# Fitting a minibinder to a Bacillales DNA-entry nuclease

This site on a DNA-entry nuclease from Bacillales poses a problem of mixed chemistry. Aromatic rings that favor burial lie among lysines, arginines and glutamates that favor water, and a binder must cover the rings without stranding the charges.

Target sequence: MEVQYDMQGRMKYHPDYHPNHKKPYTTKELAYICKYYGFGKVKGIALSLGRTETTIRQLVNALRKNGTFEKYKAMRDE

Starting minibinder, 72 residues: MSEEILSLLDKYSLAEVAAGLRRMLRERRGSMSEKERRAIRFMIDALEFAAERGRSKKALRAAFEELLKEAQ

Backbone model:
């Protein structure tokens, strides 16, 4: 299967890169996403977790709207 | 540091790479920037996720390349 990209340059779902696509997020993953999202490299986060960049961005938007983003960001701070 | 880390991933098992990154963080902490330390910690956590779920080295290498761009 060839890698395909959408109009924004984000990798579309590919089973070799996104094996965790649509699986529930663990608390550890949520903390990881929120801590690193502030650095700005969503492509690295998505590839590290086996999820699409689009779904990571959608998740962060939801966490910001429900007010839990800062909670998860603080969990893994060192 | 980037080529050193990617070389470890190319040569060693995921467990060995994680151990090497933890040693690097412990022994070189004073000579690393905050960005570098965060990138290394992120890579250690990514290896832990990969061990739990059976990620390919190809996909993980791509992730490490993106993460290391942040530290430079």
């Amino acid at each position: 299967m060839e890698v395909q990209y959408d109009m924004q340059g984000r990798m579309k779902y590919h089973p070799d890169y996104h094996p965790n696509h649509k699986k529930p997020y663990t608390t550890k993953e949520l903390a990881y996403i929120c801590k690193y999202y502030g650095f700005g490299k969503v492509k690295g986060i998505a590839l590290s977790l086996g999820r699409t960049e689009t779904t990571i961005r959608q998740l962060v938007n939801a966490l910001r709207k429900n007010g839990t983003f800062e909670k998860y960001k603080a969990m893994r701070d060192e | 540091m980037s080529e050193e880390i990617l070389s470890l991933l190319d040569k060693y098992s995921l467990a060995e790479v994680a151990a090497g990154l933890r040693r690097m963080l412990r022994e070189r902490r004073g000579s690393m920037s905050e960005k570098e330390r965060r990138a290394i910690r992120f890579m250690i956590d990514a290896l832990e996720f990969a061990a739990e779920r059976g990620r390919s080295k190809k996909a993980l290498r791509a992730a490490f390349e993106e993460l290391l761009k942040e530290a430079q």

All structures and outcomes here are computed, and none has been tested by experiment. Each design is made from the best so far, the incumbent, and compared with it.

## The faces of helices 3 and 4

Is the binder improved by Ala63→Lys with Glu70→Lys? It appears not; predicted binding worsens. In helix 4, Ala63 rests against the target's Leu47 and Ser48, and Glu70 against its Phe39 and Lys41. The variant has no reliable pose, but added positive charge may be unwelcome beside a lysine-rich surface.

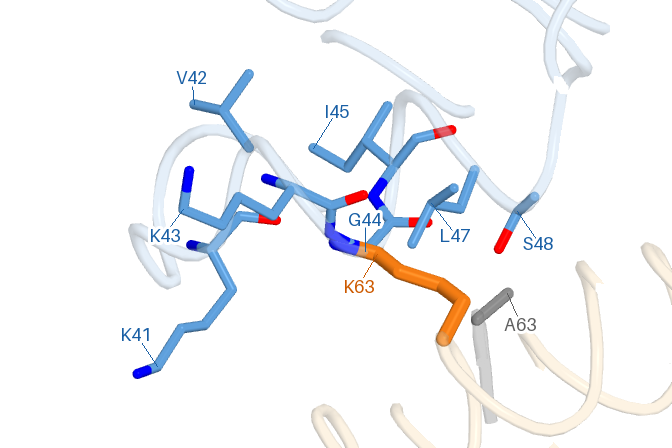
Ala63→Lys, laid onto the earlier pose near target Leu47 and Ser48, with the old side chain gray, the new one orange and target residues blue. Dashes in these pictures mark polar contacts in a single prediction; the text goes by what most predictions agree on, which may be fewer bonds.

Where does a design with Phe42→Ser, Ala46→Leu and Phe49→Trp land relative to the incumbent? Far below it, by prediction. These helix 3 positions cover the target's Tyr32 and Tyr36, Ser48, and Lys28, Glu29 and Leu49, respectively. No dependable arrangement emerges; removing one ring while enlarging two neighbors plausibly spoils the fit.

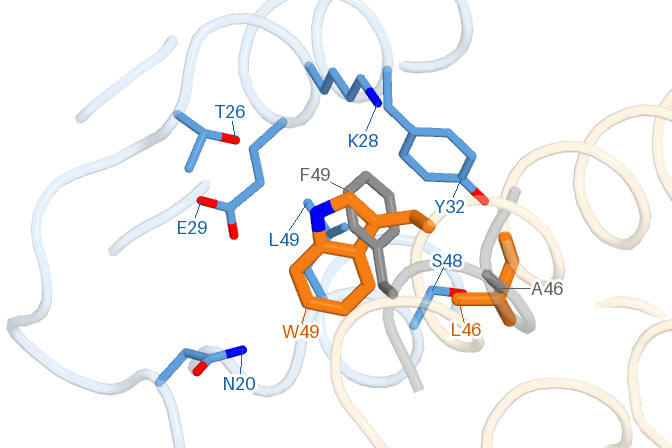
Phe49→Trp and Ala46→Leu near target Tyr32, Ser48 and Leu49.

Would Phe49→Trp with Glu70→Trp change how the binder holds the target? Yes, it is expected to bind more weakly. Phe49 lies against target Tyr32 and Leu49, and Glu70 against target Phe39. Tryptophan offers more surface to bury, but needs room, and the uncertain placement leaves open which ring is at fault.

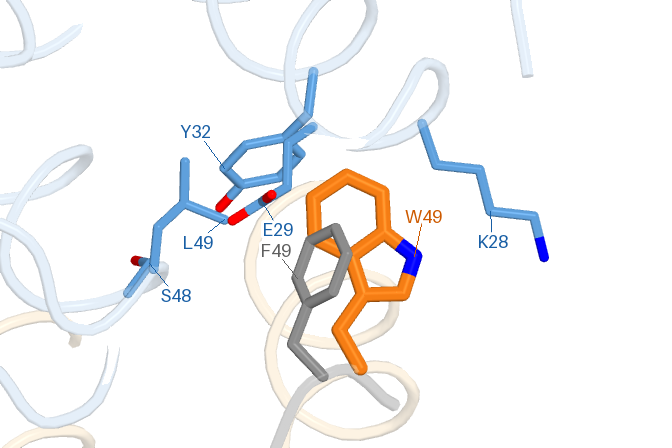
Phe49→Trp beside target Lys28, Glu29, Tyr32 and Leu49.

Which binds more strongly, the incumbent or a design with Phe42→Ile and Ala46→Tyr? The incumbent is predicted to. Isoleucine lacks the flat ring that Phe42 lays against target Tyr32 and Tyr36, while tyrosine may crowd target Ser48. Both are inferences, since the model cannot settle on a complex.

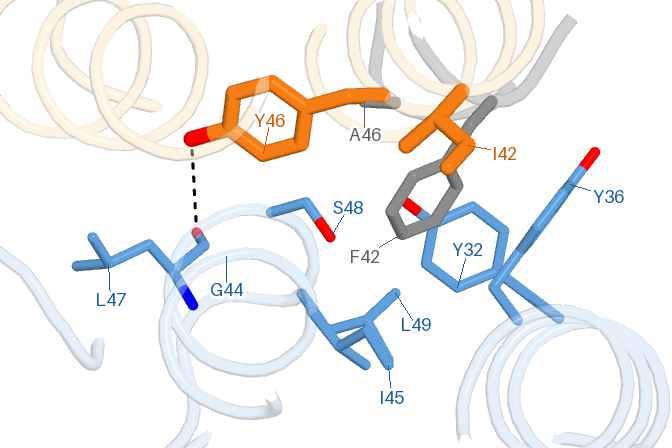
Phe42→Ile and Ala46→Tyr near target Tyr32, Tyr36 and Ser48.

If Asp45→Phe and Arg53→Lys are introduced, is binding predicted to drop? No, it stays about level. Asp45 touches target Tyr32, and the new ring extends to the target's Lys28, Glu29 and Leu49 too, but binder Phe49 loses Lys28 and Tyr32. Lys53 drops the loop arginine's salt bridge to target Glu29, while binder Glu66 gains one to target Lys43. Gains and losses seem to cancel.

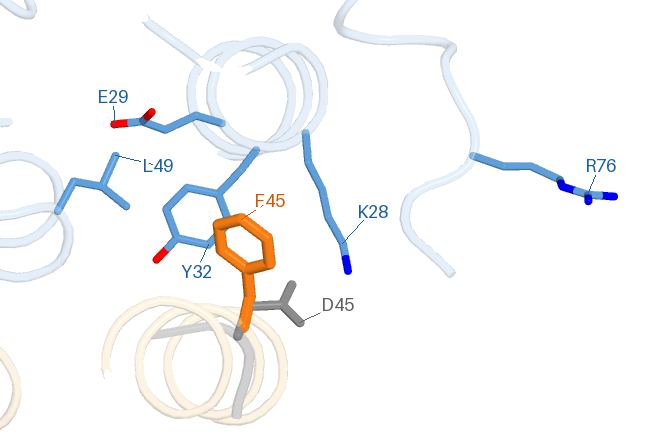
Asp45→Phe among target Lys28, Glu29, Tyr32 and Leu49.

How do Ala46→Gln and Ala63→Arg alter the interaction? It is greatly diminished in the prediction. Both alanines sit against target Ser48, where a methyl group permits a close approach. Long polar side chains could hold the helices away, though there is no trustworthy pose to confirm it.

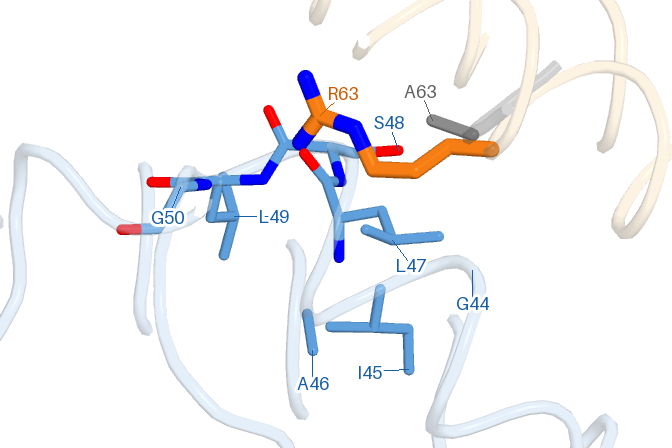
Ala63→Arg, laid onto the earlier pose near target Leu47 and Ser48.

## The charged rim and the aromatic center

Is the binder improved by Glu48→Leu, Arg53→Leu and Glu66→Gln? It appears not; predicted binding hardly changes. The salt bridges from Glu48 and Arg53 to target Lys28 and Glu29 disappear, as does Glu66's contact with target Lys43 and Gly44. The binder shifts, with Leu53 meeting target Leu49 and Asp45 hydrogen-bonding to target Tyr36. Those salt bridges therefore look replaceable.

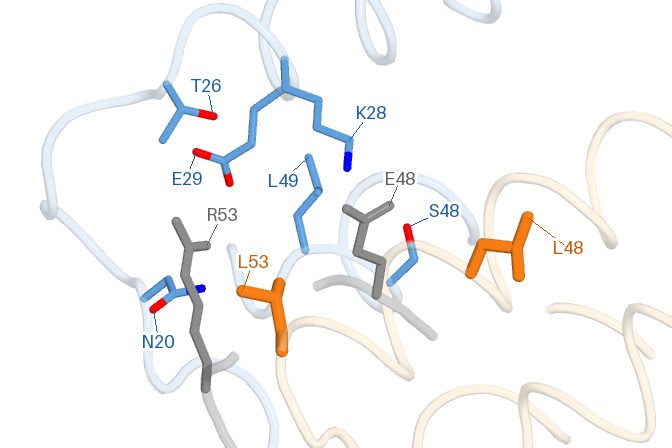
Arg53→Leu and Glu48→Leu near target Lys28, Glu29 and Leu49.

Where does a design with Ala46→Arg, Ala59→Gln and Ala62→Arg rank? Below the incumbent, as computed. Ala46 meets target Ser48, Ala59 in the loop meets target Tyr17, and Ala62 in helix 4 grazes target Leu47. The variant cannot be placed with confidence; extra bulk and positive charge are both possible causes.

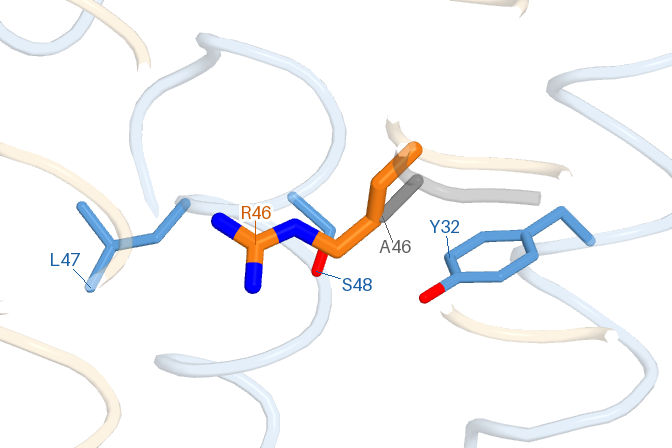
Ala46→Arg beside target Tyr32, Leu47 and Ser48.

Would Phe42→Glu with Asp45→Glu make any difference to binding? Yes, it is predicted to weaken. Both original residues lean on target Tyr32. The new contacts are unresolved, but replacing Phe42 with a carboxylate would put a water-loving charge where a ring covers the target's tyrosines.

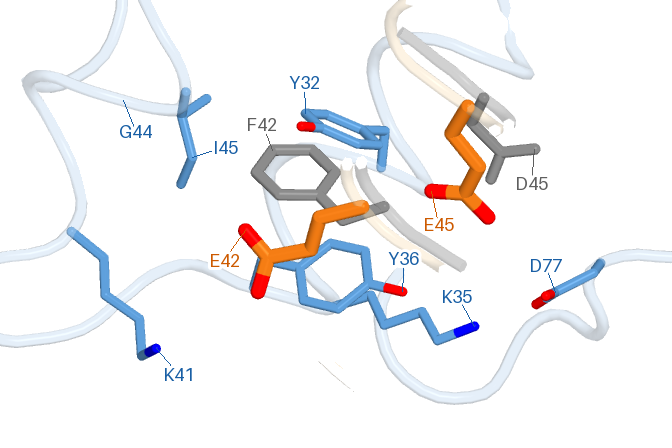
Phe42→Glu and Asp45→Glu near target Tyr32, Lys35 and Tyr36.

Which holds the target more tightly, the incumbent or a design with Ala46→Tyr and Phe49→Tyr? The incumbent, by a wide predicted margin. Position 46 gains a whole ring beside target Ser48, and position 49 a hydroxyl near target Glu29 and Leu49. No clear binding mode results, perhaps because the two cannot fit there.

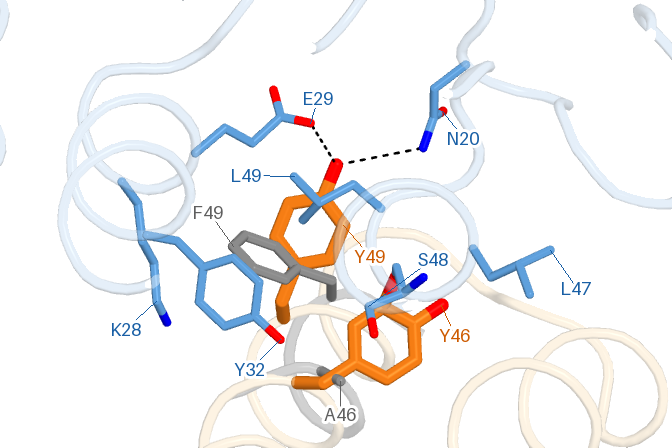
Phe49→Tyr and Ala46→Tyr near target Glu29, Tyr32, Ser48 and Leu49.

With Glu48→Pro and Glu70→Gln, is binding expected to fall? No, it remains about the same. Pro48 gives up the salt bridge to target Lys28, while Gln70 leaves target Phe39 to touch Gly40 and hydrogen-bond to the Lys41 backbone. Binder Asp45 also engages target Lys35 and Tyr36, which may offset the loss.

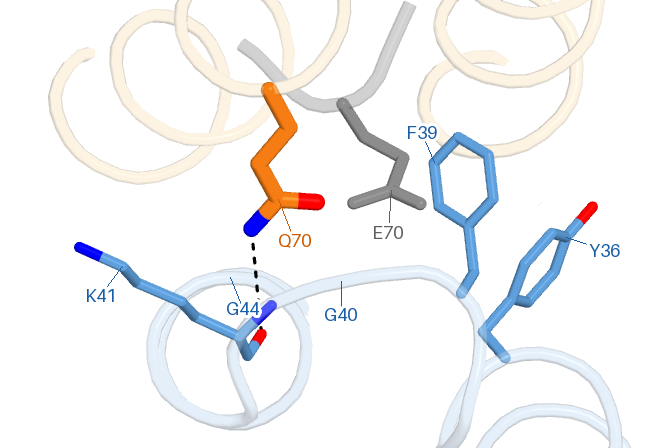
Glu70→Gln beside target Phe39, Gly40 and Lys41.

What do Arg53→Phe and Glu66→Arg do to the interaction? The model has it diminished, with no firm pose. Phenylalanine cannot keep Arg53's salt bridge to target Glu29, but an earlier design loses that bridge without harm. Repulsion between Arg66 and target Lys43, which Glu66 touches, is a plausible alternative.

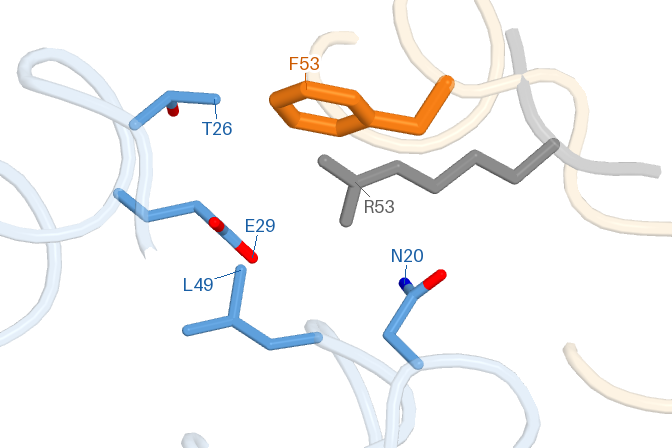
Arg53→Phe near target Asn20, Glu29 and Leu49.

Do Ala46→Pro and Arg53→Asn improve the binder? It appears not; computed binding worsens. Asparagine cannot reproduce Arg53's ion pair with target Glu29, and proline may bend helix 3 where it meets target Ser48. With the placement in doubt, neither can be singled out.

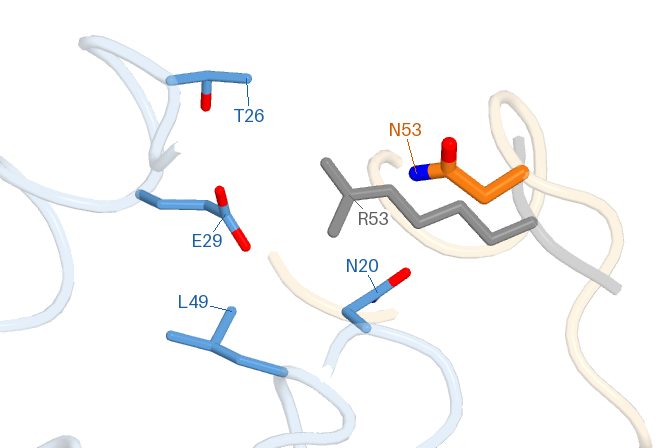
Arg53→Asn near target Asn20, Thr26 and Glu29.

## The connecting loop and its flanking helices

Where does Ala46→Tyr with Lys58→Tyr land? Far below the incumbent in predicted binding. Lys58, in the loop between helices 3 and 4, touches target Tyr17, but no credible pose shows a new ring pairing with it. Every design replacing Ala46 fares worse, suggesting little room by target Ser48, although it is never replaced alone.

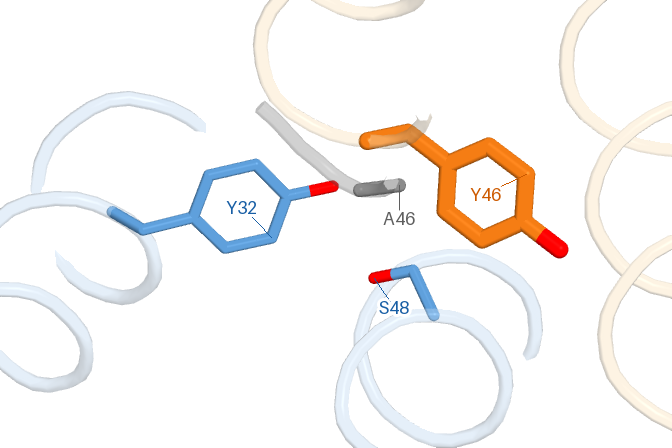
Ala46→Tyr beside target Tyr32 and Ser48.

Would Phe49→Leu with Ala59→Pro leave the binder binding any differently? Yes, more strongly, according to the prediction. Leu49 keeps target Lys28 and Tyr32 but releases the target's Glu29 and Leu49. Pro59 only brushes target Asp16, Tyr17 and Leu47, yet may stiffen the loop. Binder Asp45 gains a salt bridge to target Lys35 and a hydrogen bond to Tyr36, while Leu67 loses Tyr36. A smaller side chain at 49 may let helix 3 settle differently. This design becomes the incumbent.

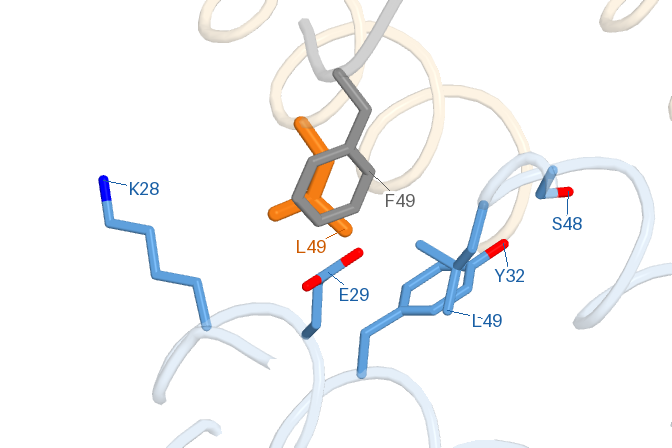
Phe49→Leu near target Lys28, Glu29, Tyr32 and Leu49.

Which binds more strongly, this incumbent or a design with Asp45→Asn, Leu49→Phe and Glu70→Gln? The incumbent is predicted to be far stronger, and the variant has no secure pose. Asp45 now pairs with target Lys35 and Arg76, salt bridges that neutral asparagine cannot make. The larger ring also returns beside target Tyr32, and a charge vanishes beside target Lys41, so the blame may be shared.

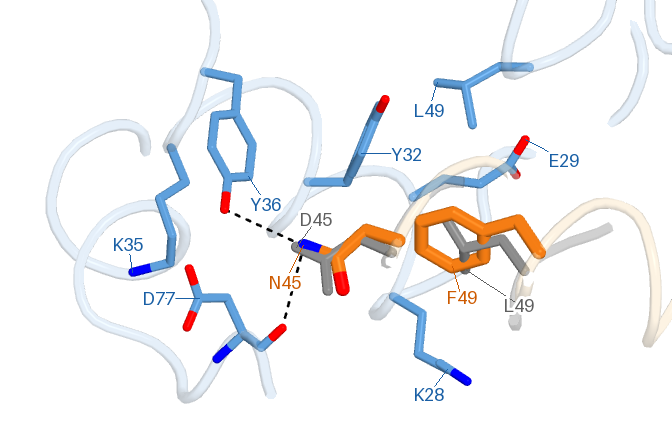
Leu49→Phe and Asp45→Asn near target Tyr32, Lys35 and Tyr36.

Suppose Ala15→Glu, Lys58→Pro and Leu67→Val are introduced: is binding predicted to drop? No, it rises greatly. Lys58 has no stable contact in the incumbent, whereas Pro58 nestles against the target's Ser48 and Leu49. Binder Pro59 now packs against target Leu47, and binder Ser56 hydrogen-bonds to target Asn20 and Lys23. Glu15, in helix 2, stays clear of the target, and Val67 just reaches target Gly44. A stiffer, better-seated loop is the likeliest explanation, though untested alone. All three substitutions carry forward.

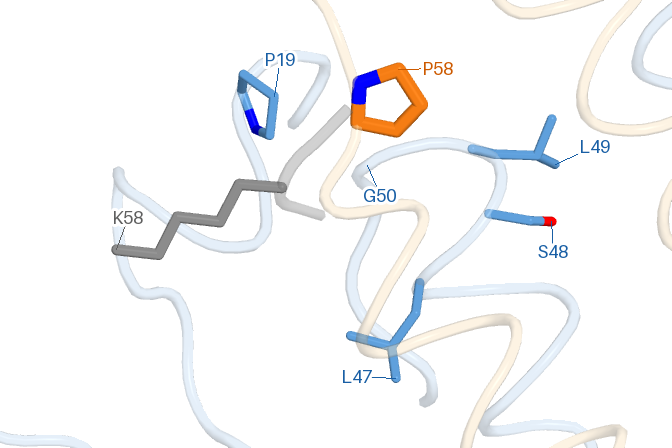
Lys58→Pro near target Leu47, Ser48 and Leu49, with the old binder laid onto the new pose.

How do Ser2→Ala and Ser56→Pro alter the interaction? They leave it essentially unaltered in the model. Position 2, in helix 1, makes no lasting target contact. Pro56 keeps target Pro19 and leans on Lys23, but loses Ser56's hydrogen bonds to Asn20 and Lys23. Packing or rigidity may compensate, and the incumbent stays.

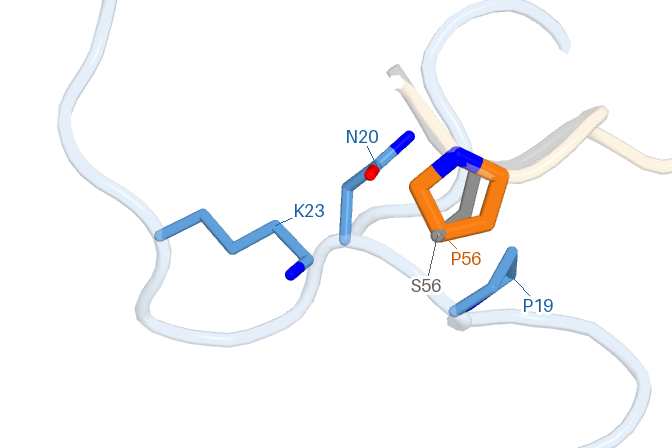
Ser56→Pro beside target Pro19, Asn20 and Lys23.

Is the binder improved by Ser56→Thr with Glu70→His? It appears so, as predicted binding strengthens. Thr56 keeps target Pro19 and the backbone hydrogen bond to Asn20, but drops the bond to Lys23. Where Glu70 only skims target Gly40 and Lys41, His70 packs against Phe39 and Gly40 and hydrogen-bonds to the Gly40 backbone. The binder's Lys35 also reaches target Phe39. A compact polar ring seems to suit this loop, though either substitution could contribute. Both are kept.

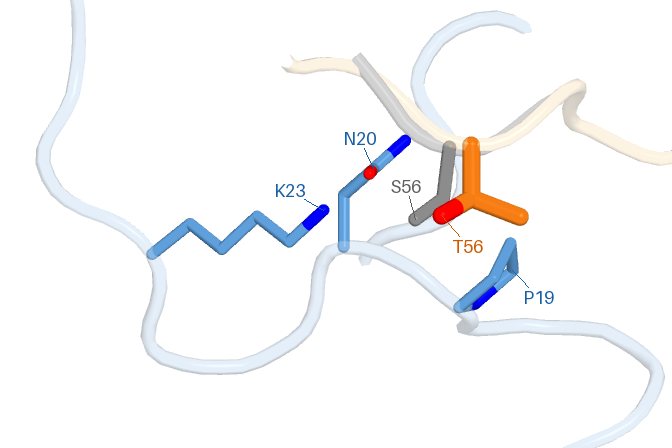
Ser56→Thr beside target Pro19, Asn20 and Lys23.

## What the target asks of a binder

The best design combines Ala15→Glu, Phe49→Leu, Ser56→Thr, Lys58→Pro, Ala59→Pro, Leu67→Val and Glu70→His. Its interface is confidently modelled, and it is predicted to bind far better than the start.

Final sequence: MSEEILSLLDKYSLEEVAAGLRRMLRERRGSMSEKERRAIRFMIDALELAAERGRTKPPLRAAFEEVLKHAQ

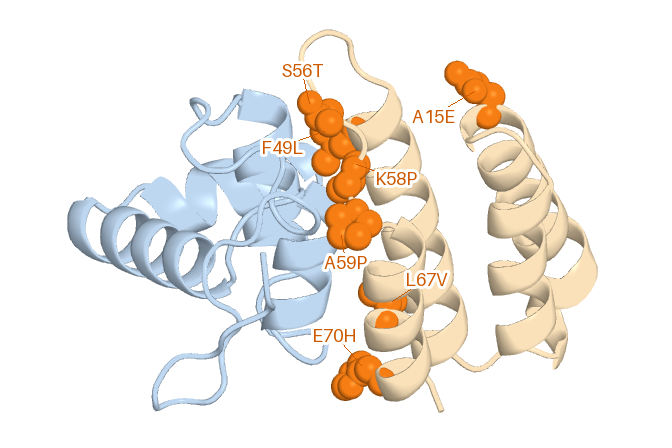
The final complex, with the target pale blue, the binder pale orange and side chains that differ from the start as orange spheres.

The predictions favor a helix 3 that covers target Tyr32, Tyr36 and Phe39, with phenylalanine at binder position 42 and a moderate hydrophobe such as leucine at 49. In this arrangement, aspartate at 45 pairs with target Lys35 and Arg76. Positions 46 and 63 do best as alanine, close to the target's helical surface.

In the binder's loop, the models favor prolines at 58 and 59 against the target's Leu47, Ser48 and Leu49, and threonine at 56 beside Pro19. In helix 4, they favor histidine at 70 by target Phe39 and Gly40, and keep glutamate at 66 opposite target Lys43. The starting salt bridges from 48 and 53 appear dispensable.

The changes to avoid, on these predictions, are bulk or proline at 46, loss of the ring at 42, larger rings at 49, and new positive charge along helix 4. Because the substitutions always come in groups, these preferences remain inferences from recurring patterns.